Nanobody mutations against a Fipvunavirus SprT-like domain-containing protein

The target is the SprT-like domain-containing protein from Fipvunavirus.

Target sequence: MFYKKIHRLPIYDSHLFQVIVGDETDKINKAINQNQEDYFASCWRNSHGPRRLKCITIVLDPTDKNNLITAGIIAHECIHAKNMLFEKIGFKPKVDNDEAEAYFMEYLVNYVTDFVNKVREKEATLKDKKDGDTRE

Starting nanobody, numbered sequentially along the chain: QVKLQQSGGGLVQPGGSLRLSCAASESVSRVATEGWYRQAPGNQRELVATIFLGVVTHYADSVKGRFTISRDNAKNTVYLQMNNLEPGDTAVYYCNLNLFAPPPSIDEYWGQGTQVTVSS

All structures and effects on binding described here are computed predictions, not measurements.

Trial 1 makes V55D in the binder's CDR2, where Val55 rests against target Phe91. The mutation is predicted to strengthen binding, and the variant becomes the parent, the best design so far. Asp55 keeps the Phe91 contact and forms a salt bridge with target Lys94, a charge pairing that probably explains the gain.

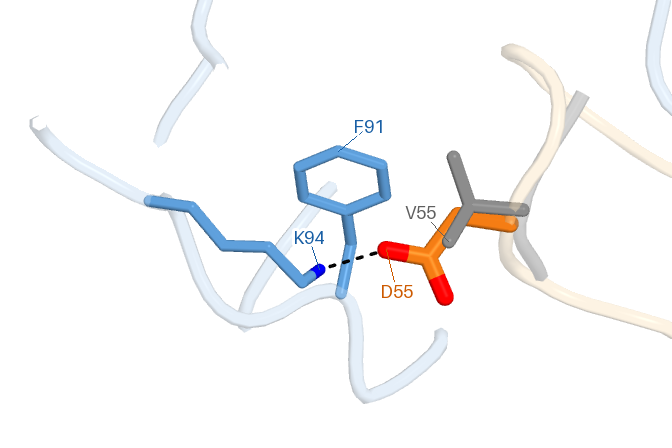
V55D beside target Phe91 and Lys94, with the old side chain in gray, the new one in orange and target residues in blue. Throughout, dashed lines are the polar contacts of just the one model drawn; the text goes by what most predictions agree on, which may be fewer bonds.

Trial 2 is L53F + F100I. Leu53 in CDR2 touches target Phe86, Phe91, Ala100 and Phe104, while Phe100 in CDR3 lies against target Tyr103, Phe104 and Tyr107. Predicted affinity rises, and both mutations are kept. Phe53 extends its reach to target Ile89 and Tyr103, Ile100 retains the same partners, and the backbone of binder Val31 gains a hydrogen bond to Tyr103. The ring at 53 may fill this hydrophobic patch more fully, though neither mutation can be credited alone.

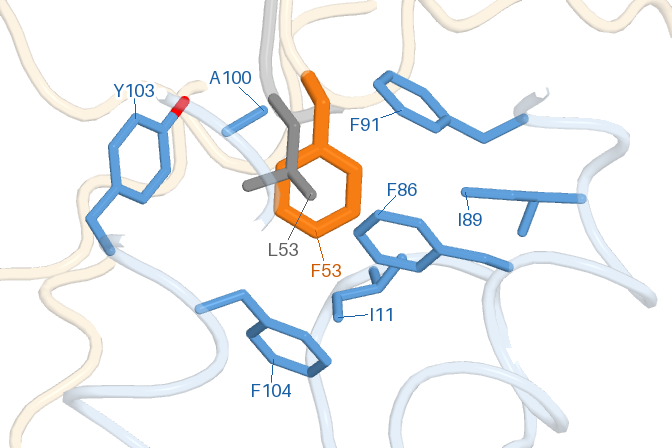
L53F among target Phe86, Ile89, Phe91, Ala100, Tyr103 and Phe104.

Trial 3, F53G + I100N, changes the same positions: Phe53 in the patch around target Phe86 and Phe91, and Ile100 against target Tyr103, Phe104 and Tyr107. By the model, this variant is far less likely to bind, and the parent stays. The nanobody cannot be placed reliably on the target. Glycine has no side chain and asparagine is polar, so the pair probably removes much of the hydrophobic surface that holds the complex together.

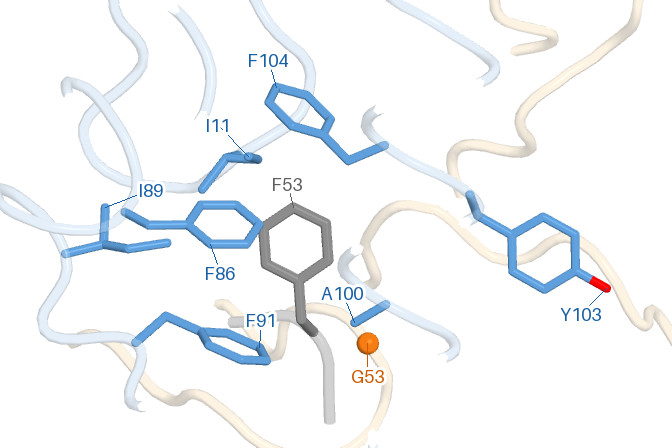
F53G with target Phe86, Ile89, Phe91, Tyr103 and Phe104.

Trial 4 combines R30H + F53M. Arg30 in CDR1 touches target Tyr103 and forms a salt bridge with Glu106, while binder Phe53 occupies the aromatic patch. Predicted affinity falls sharply, and neither mutation is kept. No dependable bound structure emerges, so contacts cannot apportion the loss. Histidine is shorter than arginine and mostly neutral, and methionine is more flexible than phenylalanine, so either could contribute.

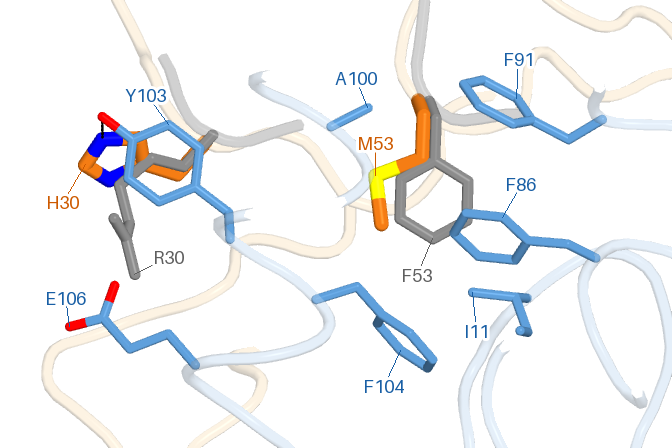
R30H + F53M with target Phe86, Phe91, Tyr103, Phe104 and Glu106.

Trial 5 makes A32F in CDR1, where the parent's Ala32 has no consistent contact with the target. The result is expected to be a stronger binder and becomes the parent. Phe32 reaches target Pro10, Ile11, Leu85 and Phe104. Its ring likely fills a nonpolar space between the target's loop and helices that alanine leaves empty.

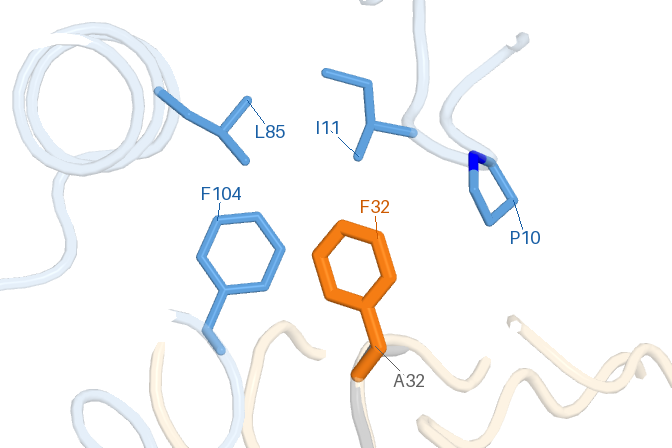
A32F with target Pro10, Ile11, Leu85 and Phe104.

Trial 6 is V56W + I106W. Val56 in CDR2 sits against target Gly90 and Phe91, and Ile106 in CDR3 against target Pro10 and Tyr107. The pair is predicted to weaken binding greatly and is dropped. Trp56 adds target Lys92, while Trp106 adds Leu9 and Phe104 and hydrogen bonds to His7 and Tyr107. However, binder Phe53 loses target Ile89 and Tyr103, and binder Val31 loses its backbone hydrogen bond. The bulky rings may gain their own contacts by unseating the center of the interface.

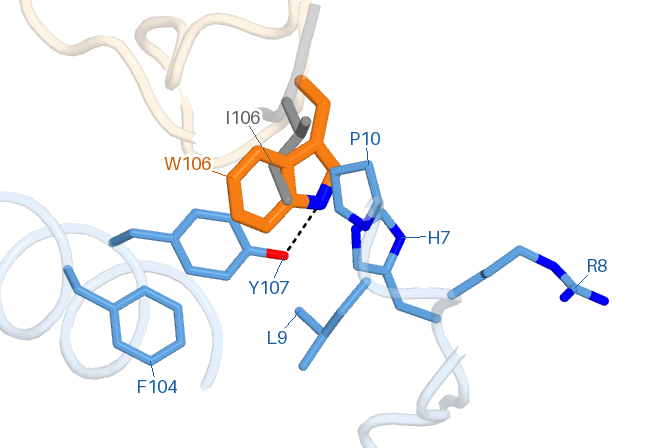
I106W with target His7, Arg8, Leu9, Pro10, Phe104 and Tyr107.

Trial 7 tests N98V in CDR3, where Asn98 touches target Pro10. The model makes this variant less likely to bind, so Asn98 stays. Val98 still meets Pro10, but binder Thr33 loses its hydrogen bond to the Pro10 backbone, and binder Phe32 parts from target Phe104. The branched valine may disturb the placement of these CDR1 residues.

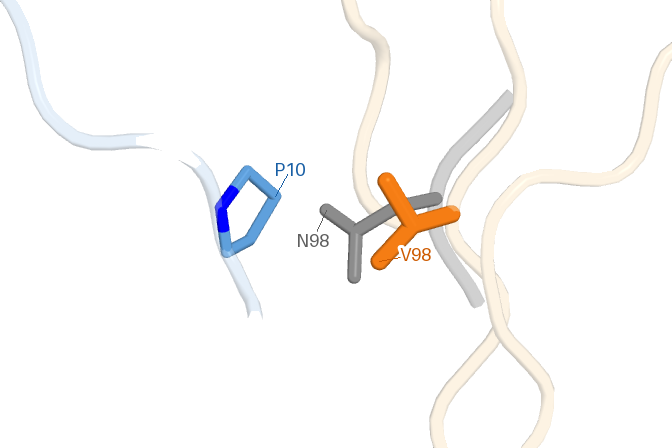
N98V beside target Pro10.

Trial 8, R30I + I100M, changes the arginine that meets target Tyr103 and Glu106 and the isoleucine that meets target Tyr103, Phe104 and Tyr107. Predicted affinity falls, and the parent is unchanged. Met100 keeps the same partners, whereas Ile30 holds Tyr103 but cannot form the salt bridge. The binder's Val31 hydrogen bond disappears, and its Phe53 loses target Ile89 and Tyr103. New contacts from binder Pro103 to target Glu106 and from binder Glu108 to target Arg8 apparently do not compensate. Losing the arginine is a plausible cause, though this trial does not isolate it.

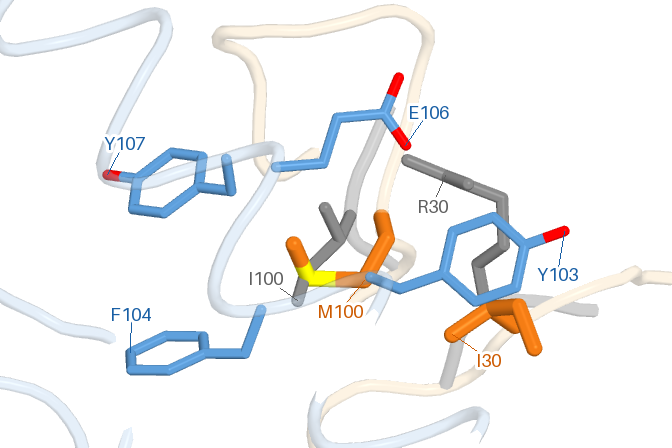
R30I + I100M with target Tyr103, Phe104, Glu106 and Tyr107.

Trial 9 is F32L + P104E. Phe32 contacts target Pro10, Ile11, Leu85 and Phe104, and Pro104 in CDR3 contacts target Asn110 and Tyr111. Predicted affinity is essentially unchanged, and the parent is retained. Leu32 keeps all its partners except Leu85. Glu104 comes close to the like-charged target Asp114, while the backbone of binder Pro103 gains a hydrogen bond to Asn110. Small gains and losses may cancel.

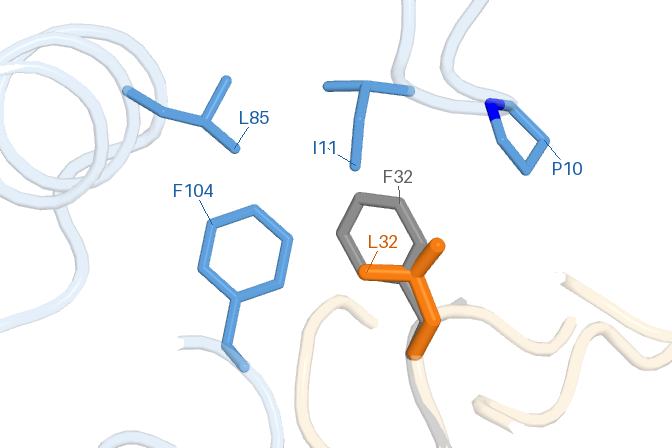
F32L with target Pro10, Ile11, Leu85 and Phe104.

Trial 10 makes P104S alone, at the proline lying against target Asn110 and Tyr111. The variant is more likely to bind, by the model, and becomes the parent. Ser104 keeps both contacts, and the backbone of binder Pro103 again bonds to Asn110. Replacing proline may free the loop to make this bond, and serine does so without bringing a negative charge toward target Asp114.

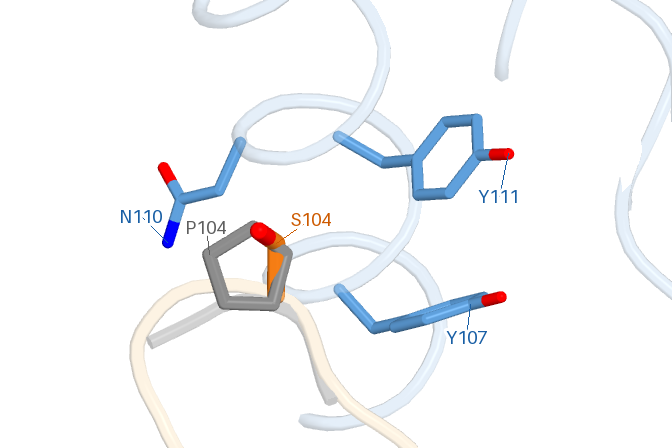
P104S with target Tyr107, Asn110 and Tyr111.

Trial 11 pairs F52W + S104L. Phe52 in CDR2 touches target Ile11, Tyr12 and Ile89, and binder Ser104 touches target Asn110 and Tyr111. A much weaker binder is expected, and both mutations are discarded. Trp52 trades Tyr12 for target Leu85, and Leu104 adds target Asp114. Binder Phe32 also gains target Leu9, and binder His58 bonds to the Ile89 backbone. These contacts do not readily explain so large a loss, although tryptophan may be too bulky here.

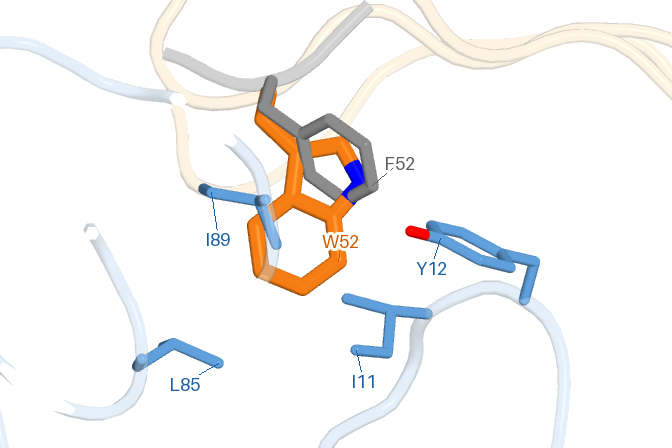
F52W with target Ile11, Tyr12, Leu85 and Ile89.

Trial 12 makes F53D, replacing the ring that contacts target Phe86, Ile89, Phe91, Ala100, Tyr103 and Phe104. This is predicted to weaken binding, so Phe53 stays. Asp53 retains only Phe91 and Ala100 and forms a salt bridge with target Lys94. Binder Phe52 moves from target Tyr12 toward Phe86 and Phe91, and the binder's Val31 hydrogen bond is lost. A charge pair seems a poor substitute for hydrophobic burial at this position.

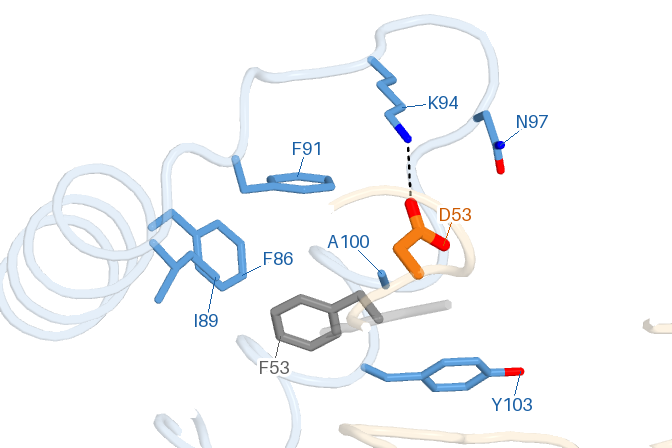
F53D with target Phe86, Ile89, Phe91, Lys94, Ala100 and Tyr103.

Trial 13 is D55E. In the current parent, Asp55 touches target Phe91 but no longer shows its salt bridge to Lys94. Predicted affinity stays about level, and Asp55 is retained. The longer Glu55 keeps Phe91 and restores the bridge. That pairing may be worth little in this parent, perhaps because water competes for both charges.

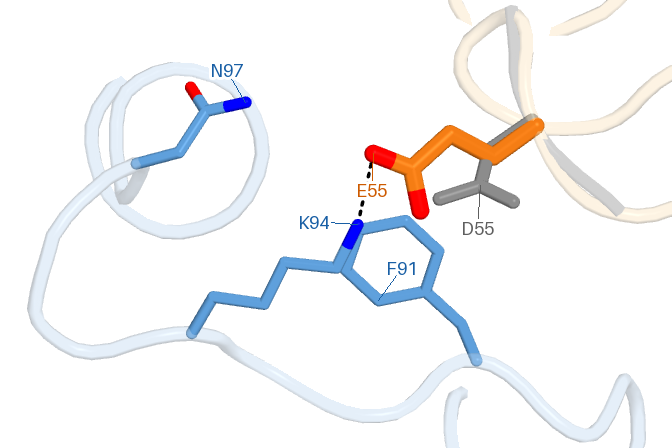
D55E with target Phe91, Lys94 and Asn97.

Trial 14 combines V31I + F53L. Val31 in CDR1 bonds through its backbone to target Tyr103, and binder Phe53 sits in the aromatic patch. The variant is expected to bind about as well as the parent and is not adopted. Ile31 preserves the backbone bond. Leu53 loses target Ile89 and Phe104, while neighboring contacts rearrange, with target Leu85 passing from binder Phe32 to Phe52. Leucine thus appears adequate alongside Ile31, which cautions against crediting the gain in trial 2 to Phe53 alone.

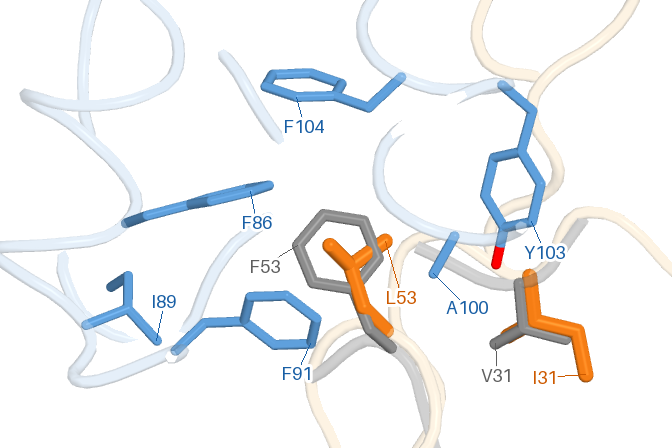
V31I + F53L with target Phe86, Ile89, Phe91, Ala100, Tyr103 and Phe104.

Trial 15 tests R30L, at the arginine that lies against target Tyr103 and pairs with Glu106. Predicted affinity falls steeply, and Arg30 stays. Leu30 still touches Tyr103, but the salt bridge is gone, and binder Val31 and Phe53 both lose their hold on that tyrosine. As in trial 8, binder Glu108 pairs with target Arg8 without rescuing the design. This single mutation suggests that Arg30 both supplies a charge pair and helps seat the binder around Tyr103.

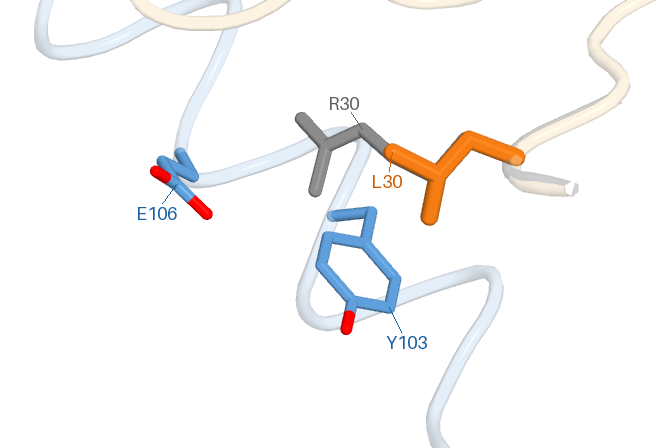
R30L with target Tyr103 and Glu106.

Trial 16 makes F52Y, where Phe52 meets target Ile11, Tyr12 and Ile89. The mutation is predicted to strengthen binding and is kept. Tyr52 preserves those contacts and adds a hydrogen bond to the Tyr12 backbone, while binder Thr33 settles against target Pro10. The hydroxyl probably provides a polar anchor without upsetting the fit of the ring.

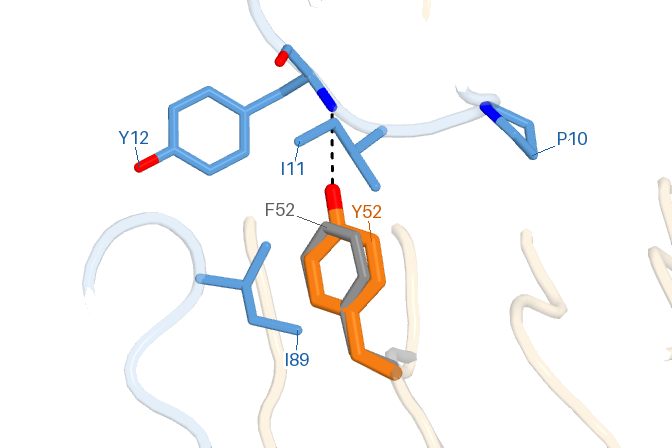
F52Y with target Pro10, Ile11, Tyr12 and Ile89.

The best design overall is that of trial 16, carrying A32F + F52Y + L53F + V55D + F100I + P104S. It is expected to be a much stronger binder than the starting nanobody, and its interface is modelled with confidence.

Final sequence: QVKLQQSGGGLVQPGGSLRLSCAASESVSRVFTEGWYRQAPGNQRELVATIYFGDVTHYADSVKGRFTISRDNAKNTVYLQMNNLEPGDTAVYYCNLNLIAPPSSIDEYWGQGTQVTVSS

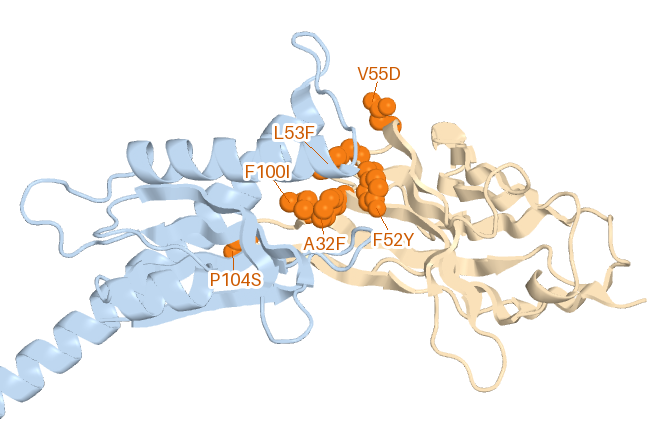
The final complex, with the target in pale blue, the binder in pale orange and side chains that differ from the start as orange spheres.

The predictions favor a binder that covers the target's hydrophobic surface with closely fitting side chains. Binder position 32 suits a large nonpolar residue facing target Pro10, Ile11, Leu85 and Phe104, and position 53 suits one in the patch around target Phe86 and Phe91. Phenylalanine serves at both, with leucine tolerated in the combinations tried. Binder Ile100 covers the target helix at Tyr103, Phe104 and Tyr107.

Around this core, the predictions favor specific polar residues on the binder: Arg30 to pair with target Glu106, Tyr52 to bond to the backbone of target Tyr12, either acidic residue at 55 near target Lys94, Ser104 beside target Asn110, and asparagine over valine at 98. They disfavor replacing Arg30, putting aspartate at 53, or stripping the hydrophobic side chains from 53 and 100 together. The paired mutations that introduce tryptophan at 52, or at 56 and 106, also fare poorly. Extra contacts seem to be of little help when they come at the cost of the binder's hold on target Tyr103.